The target is a DUF2384 domain-containing protein: MHFDTFTPAQRILRDAADARQTLAEQWLTAAQVSQRLGSHAPNGGRRLVSQLRRAGKLLGVYVTNPSPSYRYPTWQFLPSGQPVDHLAEILAVLREFGPFEHEPSGLRRSTYWGEVEWFLSPHAMLDGGTPSKMLASDPSRVLNAACVEFQGES

The starting design is a 64-residue minibinder: ALLALLGGFPGFYKFLRAYARMPESEKTAEERELYRLMRDYIRKERESLAAFESFGDDDDDDAA

A model of the two together, with the target as the first chain:
Amino acid sequence: MHFDTFTPAQRILRDAADARQTLAEQWLTAAQVSQRLGSHAPNGGRRLVSQLRRAGKLLGVYVTNPSPSYRYPTWQFLPSGQPVDHLAEILAVLREFGPFEHEPSGLRRSTYWGEVEWFLSPHAMLDGGTPSKMLASDPSRVLNAACVEFQGES
Amino acid sequence: ALLALLGGFPGFYKFLRAYARMPESEKTAEERELYRLMRDYIRKERESLAAFESFGDDDDDDAA
Repeated sequence: MHFDTFTPAQRILRDAADARQTLAEQWLTAAQVSQRLGSHAPNGGRRLVSQLRRAGKLLGVYVTNPSPSYRYPTWQFLPSGQPVDHLAEILAVLREFGPFEHEPSGLRRSTYWGEVEWFLSPHAMLDGGTPSKMLASDPSRVLNAACVEFQGES
Repeated sequence: ALLALLGGFPGFYKFLRAYARMPESEKTAEERELYRLMRDYIRKERESLAAFESFGDDDDDDAA
């Protein structure tokens, strides 16, 4: 019981922040995504990646360490380097109907960490697998799971 | 209880959803503190994101 003792709630928040850093370190920068999309991008690569993210066609999480930027989970990409089928549709369902990071003043800006947690969580409709592990092999099933979970909840 | 839902996941999604569904009389003081801390954390992150995108201070994506 010392000056710096954290409550259980404070420790949980710190552990979540540490988990974010560990995950983000495994994931792609915009430059790396551009390379996966095949250096044939007409607009210099990184600008295209940012445009796709803003359009809801890629999933990027906001990170601040070592500096403000986006990291792109690897499991959204096929071996070809292209995003999995239905990715934009899945992201639209999560953004439009999911309970993620509601805006206190109507601003709908998101870090996407809530959505990423959904992709990493075991899901009963996926036989206890995670959306992230199923995404490349059966994206339609992942889309259906998202729709049933969030659009079926009035 | 609700604290067990947070095992290693970074987004607060499971906790925030379960907390919102729980009757007020069933929420513990620890769960209320966690909710407040998570909401504050998310607010600060959104402010950082807004500054990053609005002012372009660290937005090197558009420099090329």

The site includes a helical stretch of the target from Pro8 to Leu23, a strand surface around Tyr62 and Tyr70, and a region running from Pro99 to Ser121. The binder meets it with three helices, a connecting loop and an acidic tail. All structures and binding effects here are computed predictions, not laboratory measurements.

Each round edits the incumbent, the best design so far. Edited residues are always the binder's, and the partners they touch are the target's.

Q: Round 1 changes leucine 49 to valine, aspartate 62 to tryptophan and alanine 64 to glutamate. Leu49, in helix 3, rests against Tyr62, Arg109 and Thr111; in the tail, Asp62 pairs with Arg47 and Ala64 has no steady partner. Would you expect this to help engagement?

A: No, predicted engagement seems unaffected, and the incumbent stays. Val49 loses Thr111, Trp62 finds no lasting partner and Glu64 grazes Asn43. The tail's salt bridge appears dispensable.

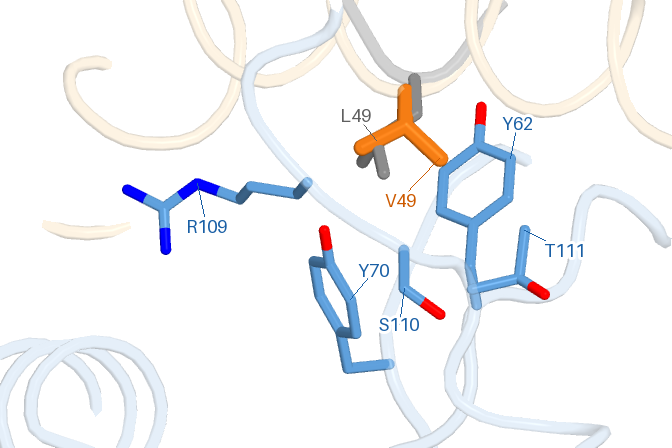
Leucine 49 to valine, with the old side chain gray, the new one orange and target residues, including Tyr62, Arg109 and Thr111, blue. Dashes in these pictures mark polar contacts in a single prediction; only those that persist from model to model count as bonds in the text.

Q: Round 2 changes tyrosine 13 to tryptophan, glutamate 33 to asparagine and phenylalanine 52 to valine. Tyr13, in helix 2, nestles among residues including Phe100 and Trp118 and hydrogen-bonds to Glu149. In helix 3, Glu33 grazes Ala9 and Phe52 covers Tyr62, Pro68, Ser69 and Tyr70. Does this strengthen the hold?

A: No, predicted binding gets weaker, so the edits are dropped. Trp13 keeps its packing but loses the Glu149 bond, Asn33 stays peripheral and Val52 reaches only Pro68. Losing the ring at 52 is a plausible cause, though not an isolated one.

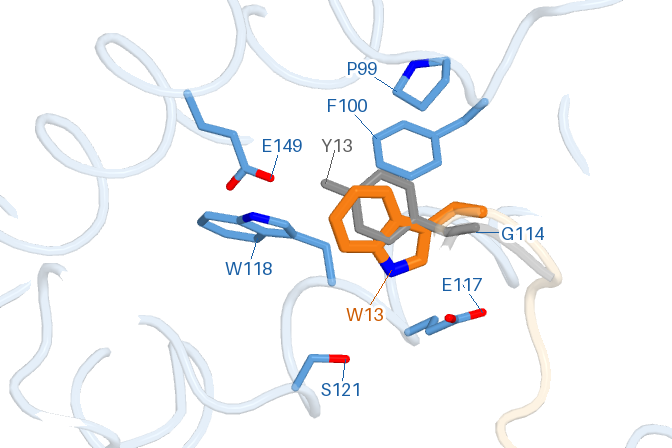
Tyrosine 13 to tryptophan, beside target Phe100, Glu117, Trp118 and Glu149.

Q: Round 3 changes leucine 6 to methionine, arginine 17 to methionine and glutamate 33 to aspartate. Leu6, in helix 1, touches Ile12; Arg17, in helix 2, touches Pro99 and pairs with Glu149 and Glu153; Glu33 skims Ala9. Would ordering this give me a better binder?

A: No, an equivalent one is predicted, and the incumbent stays. The methionines keep Ile12 and Pro99, and Asp33 settles against Ala9. The arginine's salt bridges vanish, suggesting they contribute little.

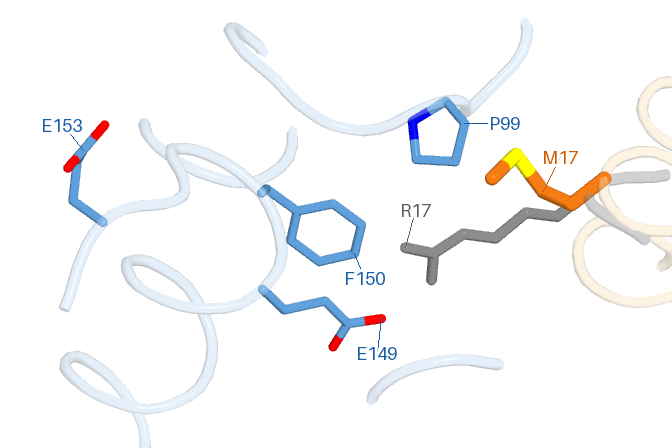
Arginine 17 to methionine, near target Pro99, Glu149 and Glu153.

Q: Round 4 changes glutamate 53 to lysine in helix 3, where the glutamate hydrogen-bonds to Tyr70 and pairs with Arg109. Would you expect the charge reversal to help?

A: No, modelled engagement seems unaffected, and the edit is set aside. Lys53 sits near the like charges of Arg53 and Arg109, but solvent may soften the repulsion.

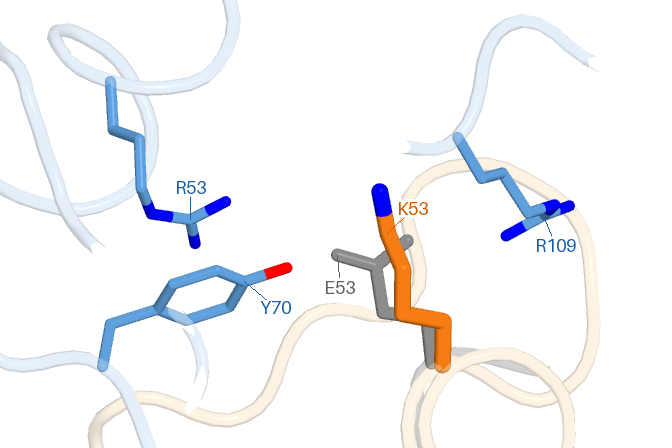
Glutamate 53 to lysine, with target Arg53, Tyr70 and Arg109.

Q: Round 5 changes glutamate 30 to phenylalanine, early in helix 3 and against Pro8. Does this tighten the grip?

A: No, predicted binding stays roughly where it was, as does the incumbent. Phe30 adds Ala9 and Ile12, but binder Pro10 loses its backbone hydrogen bond to Arg20, so gains and losses may cancel.

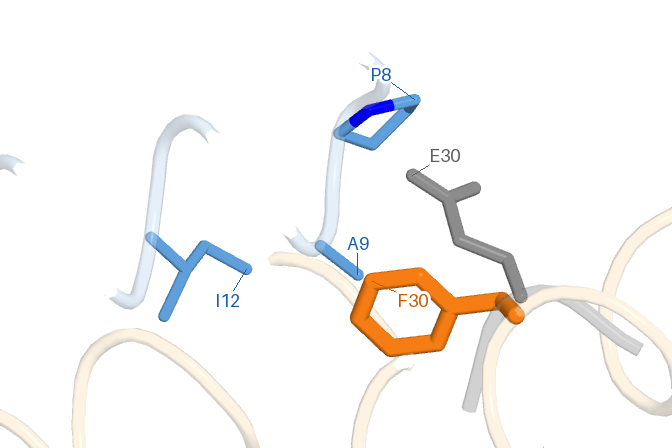
Glutamate 30 to phenylalanine, with target Pro8, Ala9 and Ile12.

Q: Round 6 changes glutamate 33 to isoleucine, leucine 34 to lysine and leucine 49 to isoleucine, all in helix 3. Glu33 brushes Ala9, Leu34 meets Ala9 and Ile12, and Leu49 meets Tyr62, Arg109 and Thr111. Would this be a better binder to order?

A: No, it is computed to be equivalent and is not kept. Ile33 has no steady contact, while Lys34 and Ile49 retain their predecessors' partners. Lysine's long carbon stem probably stands in for leucine.

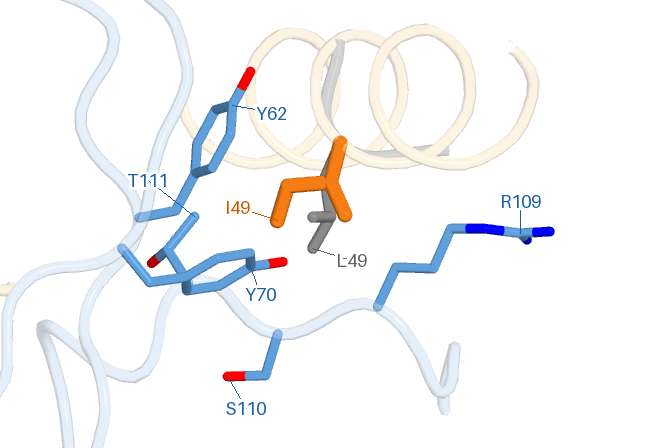
Leucine 49 to isoleucine, among target Tyr62, Arg109 and Thr111.

Q: Round 7 changes glutamate 45 to tryptophan. This helix 3 glutamate pairs with Arg20 and leans on Thr111. Would you expect better engagement?

A: No, the prediction is about the same, and the incumbent stays. Trp45 spreads across Arg20, Tyr62, Val63 and Thr111, perhaps trading the salt bridge for packing of similar worth.

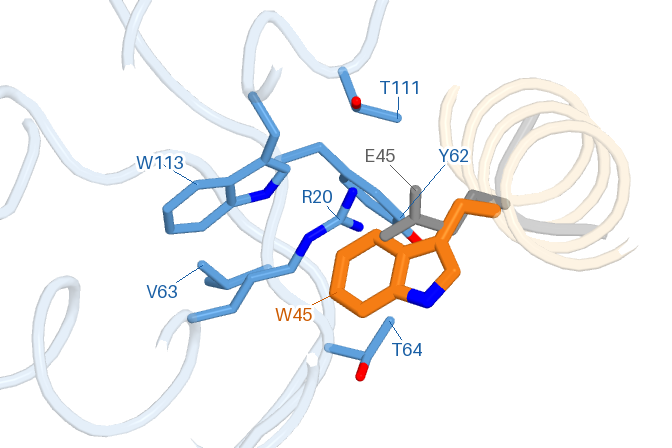
Glutamate 45 to tryptophan, with target Arg20, Tyr62, Val63 and Thr111.

Q: Round 8 changes aspartate 61 to leucine, at a tail position that only brushes Arg47. Does this strengthen the hold?

A: No, modelled binding hardly moves, and the edit is dropped. Leu61 finds no steady partner, so its hydrophobic side chain probably has nowhere to bury itself.

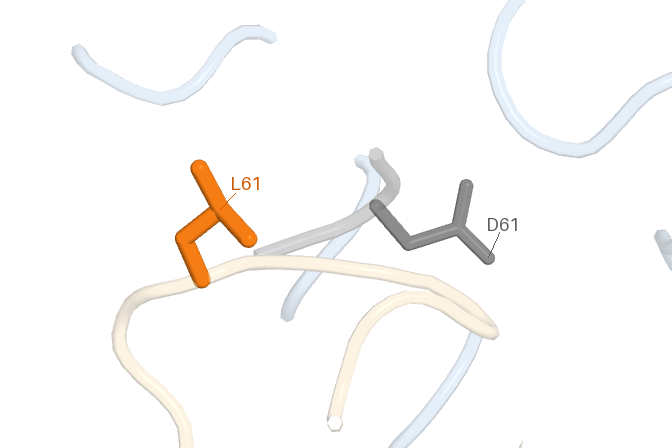
Aspartate 61 to leucine, with the old binder overlaid on the new pose and no target residue close enough to draw.

Q: Round 9 changes phenylalanine 9 to proline, methionine 38 to glutamine and leucine 49 to alanine. Phe9, in the loop after helix 1, touches Glu117 and Ser121. In helix 3, Met38 touches Leu13, and Leu49 touches Tyr62, Arg109 and Thr111. Would ordering this get me a better binder?

A: No, expect an equivalent one; the incumbent stays. Pro9 keeps Glu117, Gln38 only skims Leu13 and Ala49 keeps just Tyr62. A new salt bridge from binder Arg39 to Glu101 may offset the thinner packing.

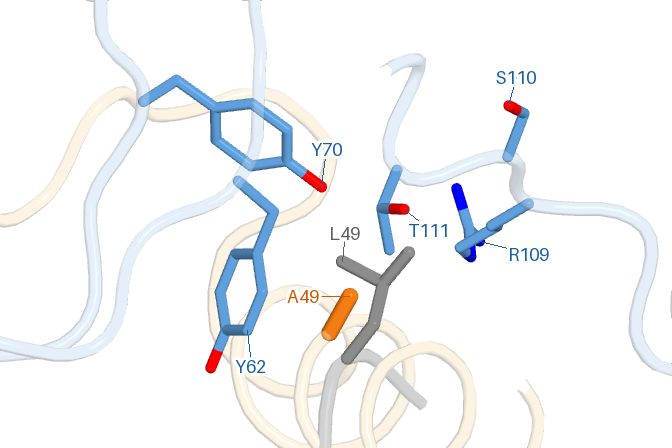
Leucine 49 to alanine, beside target Tyr62, Arg109 and Thr111.

Q: Round 10 changes aspartate 60 to tyrosine in the tail, where the aspartate has a backbone hydrogen bond with Arg46. Would you expect this to help?

A: No, predicted engagement seems unaffected, so the edit is left behind. Tyr60 has no lasting contact, which suggests the lost bond matters little.

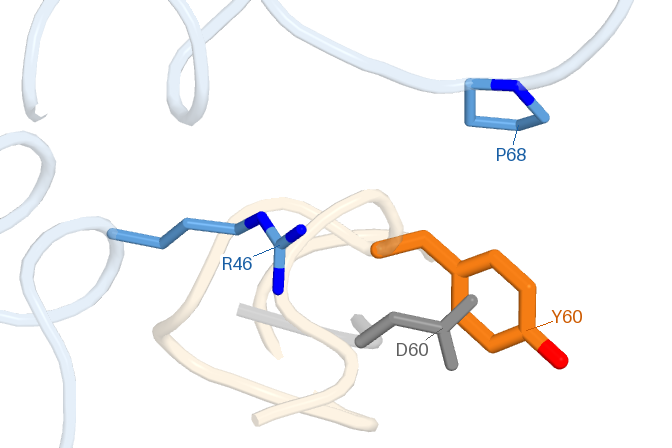
Aspartate 60 to tyrosine, with target Arg46 and Pro68.

Q: Round 11 changes glutamate 33 to aspartate alone, shortening a side chain that grazes Ala9. Does this firm up the hold?

A: No, computed binding stays about level, and the incumbent stands. Asp33 lightly touches Thr7 and Ala9, probably preserving much the same chemistry at the rim.

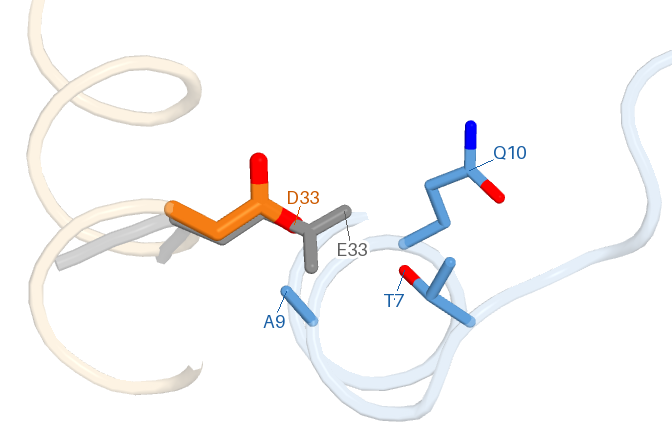
Glutamate 33 to aspartate, near target Thr7, Ala9 and Gln10.

Q: Round 12 changes phenylalanine 12 to tyrosine, glutamate 33 to valine and serine 48 to valine. Phe12, in helix 2, lies against Leu13 and Ala16, its backbone bonded to Glu117. Glu33 brushes Ala9, and Ser48, in helix 3, hydrogen-bonds to Tyr62. Would ordering this give me a better binder?

A: No, a worse one is predicted, and it is discarded. Tyr12 keeps the same partners, Val33 has no steady one, and Val48 touches Tyr62 without hydrogen bonding. Losing serine's hydroxyl may be responsible, though adding one at 12 beside nonpolar residues could also cost.

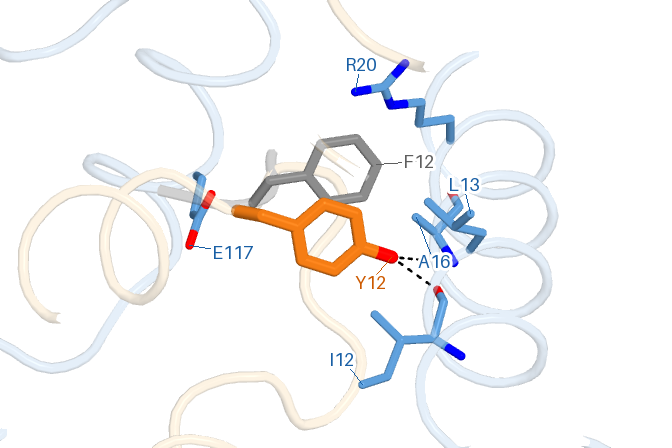
Phenylalanine 12 to tyrosine, with target Leu13, Ala16 and Glu117.

Q: Round 13 changes glutamate 33 to phenylalanine, glutamate 53 to leucine and aspartate 59 to lysine. Glu33 skims Ala9, Glu53 bonds to Tyr70 and Arg109, and the tail's Asp59 has no regular partner. Would you expect these to aid engagement?

A: No, it seems unaffected in the model, and the incumbent stays. Phe33 lies on Ala9 and Gln10, Leu53 grazes Tyr70 and Arg108, and Lys59 remains free. New packing may balance the lost polar bonds.

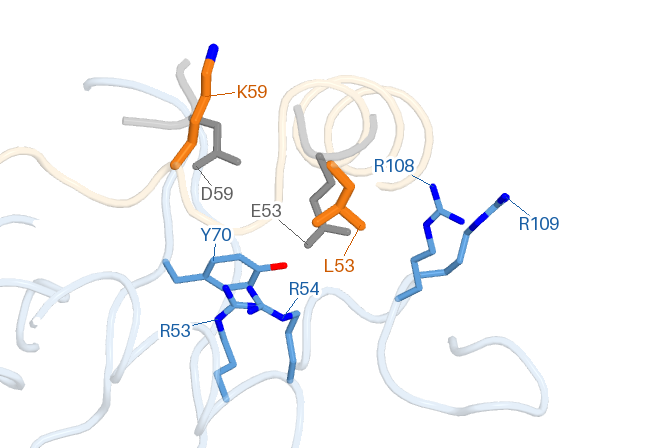
Glutamate 53 to leucine and aspartate 59 to lysine, with target Arg54, Tyr70, Arg108 and Arg109.

Q: Round 14 changes phenylalanine 9 to lysine, replacing the loop's ring against Glu117 and Ser121. Does this strengthen the hold?

A: Yes, it strengthens predicted binding, and this design becomes the incumbent. Lys9 only brushes Ala16, Ala19, Leu120 and Pro122, which does not explain the gain. The loop may settle differently, since binder Pro10 now reaches Ala19 and binder Phe12 reaches Arg20, although the latter also happens in neutral rounds.

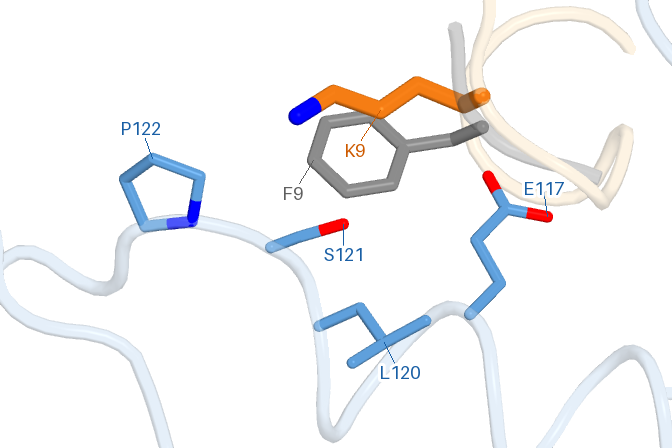
Phenylalanine 9 to lysine, near target Glu117, Leu120, Ser121 and Pro122.

Q: Round 15 changes glutamate 33 to proline, isoleucine 42 to arginine and arginine 46 to valine, all in helix 3. In the new incumbent, Glu33 hydrogen-bonds to Thr7, Ile42 grazes Glu101, and Arg46 bonds to the backbone of His102 and Arg109. Would this be a better binder to order?

A: No, it is predicted to be worse and is not kept. Pro33 loses steady contact, Arg42 rests on Glu101, and Val46 touches Glu101 and Glu103. Valine cannot supply arginine's hydrogen bonds, and proline may strain the helix; either could contribute.

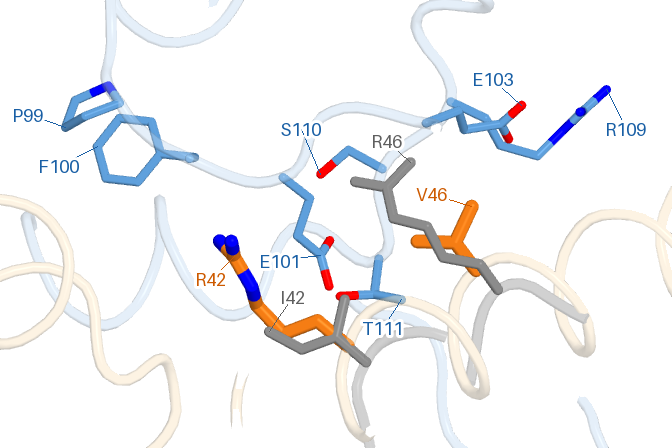
Arginine 46 to valine and isoleucine 42 to arginine, with target Glu101, Glu103 and Arg109.

Q: Round 16 again changes glutamate 53 to lysine. Glu53 now pairs with both Arg53 and Arg109 and hydrogen-bonds to Tyr70. Would you expect the edit to help here?

A: No, predicted engagement again seems unaffected, and the glutamate stays. Lys53 hydrogen-bonds to the backbone of Arg108, perhaps compensating for the lost pairing.

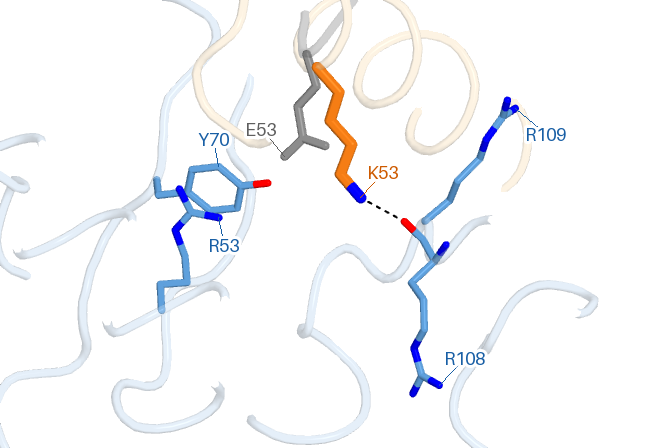
Glutamate 53 to lysine, beside target Arg53, Tyr70, Arg108 and Arg109.

Q: Round 17 changes proline 10 to tyrosine, phenylalanine 52 to threonine and glutamate 53 to tryptophan. The loop's Pro10 meets Ala19, Arg20 and Leu23; Phe52 covers Tyr62 and Pro68 through Tyr70; Glu53 bonds to Arg53, Tyr70 and Arg109. Does this tighten the grip?

A: No, modelled binding gets weaker, and the incumbent stays. Tyr10 extends to Trp113 and Leu120, Thr52 hydrogen-bonds to Tyr62 but lies against only Pro68, and Trp53 leans on Arg109. As in round 2, a missing ring at 52 is suspect, but binder Lys14 also loses its backbone bond to Glu117.

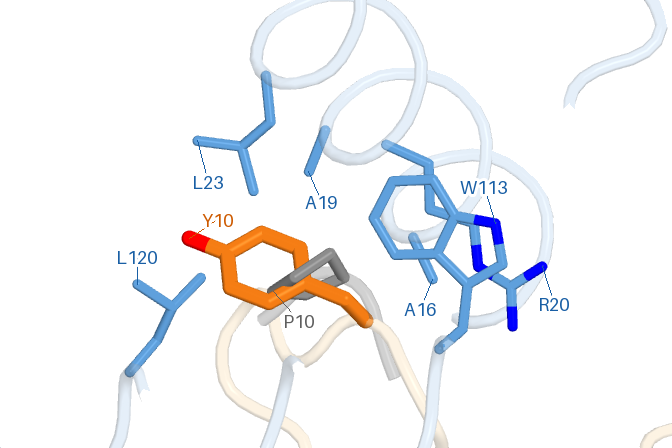
Proline 10 to tyrosine, among target Ala19, Arg20, Leu23, Trp113 and Leu120.

Q: Round 18 changes glycine 11 to phenylalanine, phenylalanine 12 to leucine and aspartate 62 to glycine. The loop's Gly11 skims Arg20 and Glu117, Phe12 lies against Leu13, Ala16 and Arg20, and Asp62 now grazes Ala30. Would ordering this give me a better binder?

A: Yes, a better one is predicted, and all three edits enter the incumbent. Phe11 rests on Glu117 and Leu120, Leu12 keeps Ala16 and the backbone bond to Glu117, and Gly62 brushes Ser67. Binder Tyr13 gains Trp113 while leaving Phe100. The new ring plausibly covers surface that glycine leaves bare, though no edit is tested alone.

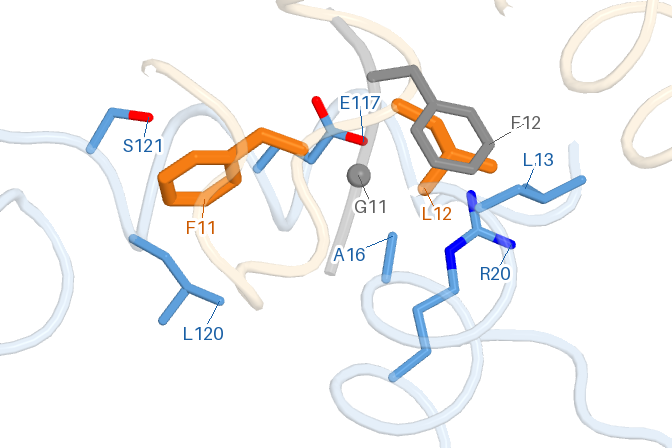
Phenylalanine 12 to leucine and glycine 11 to phenylalanine, with target Ala16, Arg20, Glu117 and Leu120.

Q: Round 19 changes leucine 12 to methionine, where the leucine touches Ala16 and bonds through its backbone to Glu117. Would you expect this to help engagement?

A: No, the prediction is about the same, and leucine stays. Met12 keeps those contacts and adds Leu13, Ala17 and Arg20. The cost of holding a flexible side chain still may cancel the wider reach.

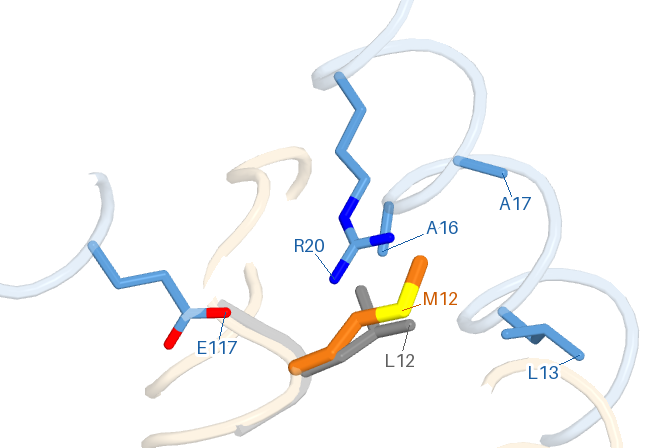
Leucine 12 to methionine, beside target Leu13, Ala16, Ala17 and Arg20.

The best design overall comes from round 18: ALLALLGGKPFLYKFLRAYARMPESEKTAEERELYRLMRDYIRKERESLAAFESFGDDDDDGAA

It carries phenylalanine 9 to lysine, glycine 11 to phenylalanine, phenylalanine 12 to leucine and aspartate 62 to glycine. It is predicted to be far better than the start, with a confidently modelled interface.

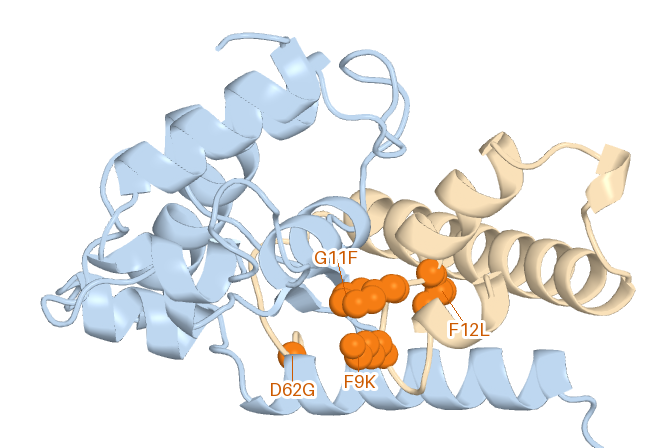
The final complex, with the target pale blue, the binder pale orange and side chains that differ from the start as orange spheres.

The predictions favor a binder whose backbone at positions 12 to 14 hydrogen-bonds to target Glu117. Around that anchor they favor lysine at 9, the only edit to bring a gain alone, and phenylalanine at 11 against Leu120, together with leucine at 12. Binder Pro10 and Tyr13 supply neighboring packing, while binder Leu3, Leu6, Leu34, Leu37 and Tyr41 cover the target helix from Ala9 to Ala17.

Along helix 3, they favor keeping arginine at 46 near target Glu101 and Glu103, a small hydrogen-bonding side chain at 48 for Tyr62, and an aromatic ring at 52 over Tyr62 and Tyr70. Removing these, or putting proline in that helix, accompanies weaker predicted binding, always alongside other edits. Binder positions 17, 30, 45, 49 and 53 and the tail tolerate substitutions, and simply adding contacts is not enough to improve the prediction.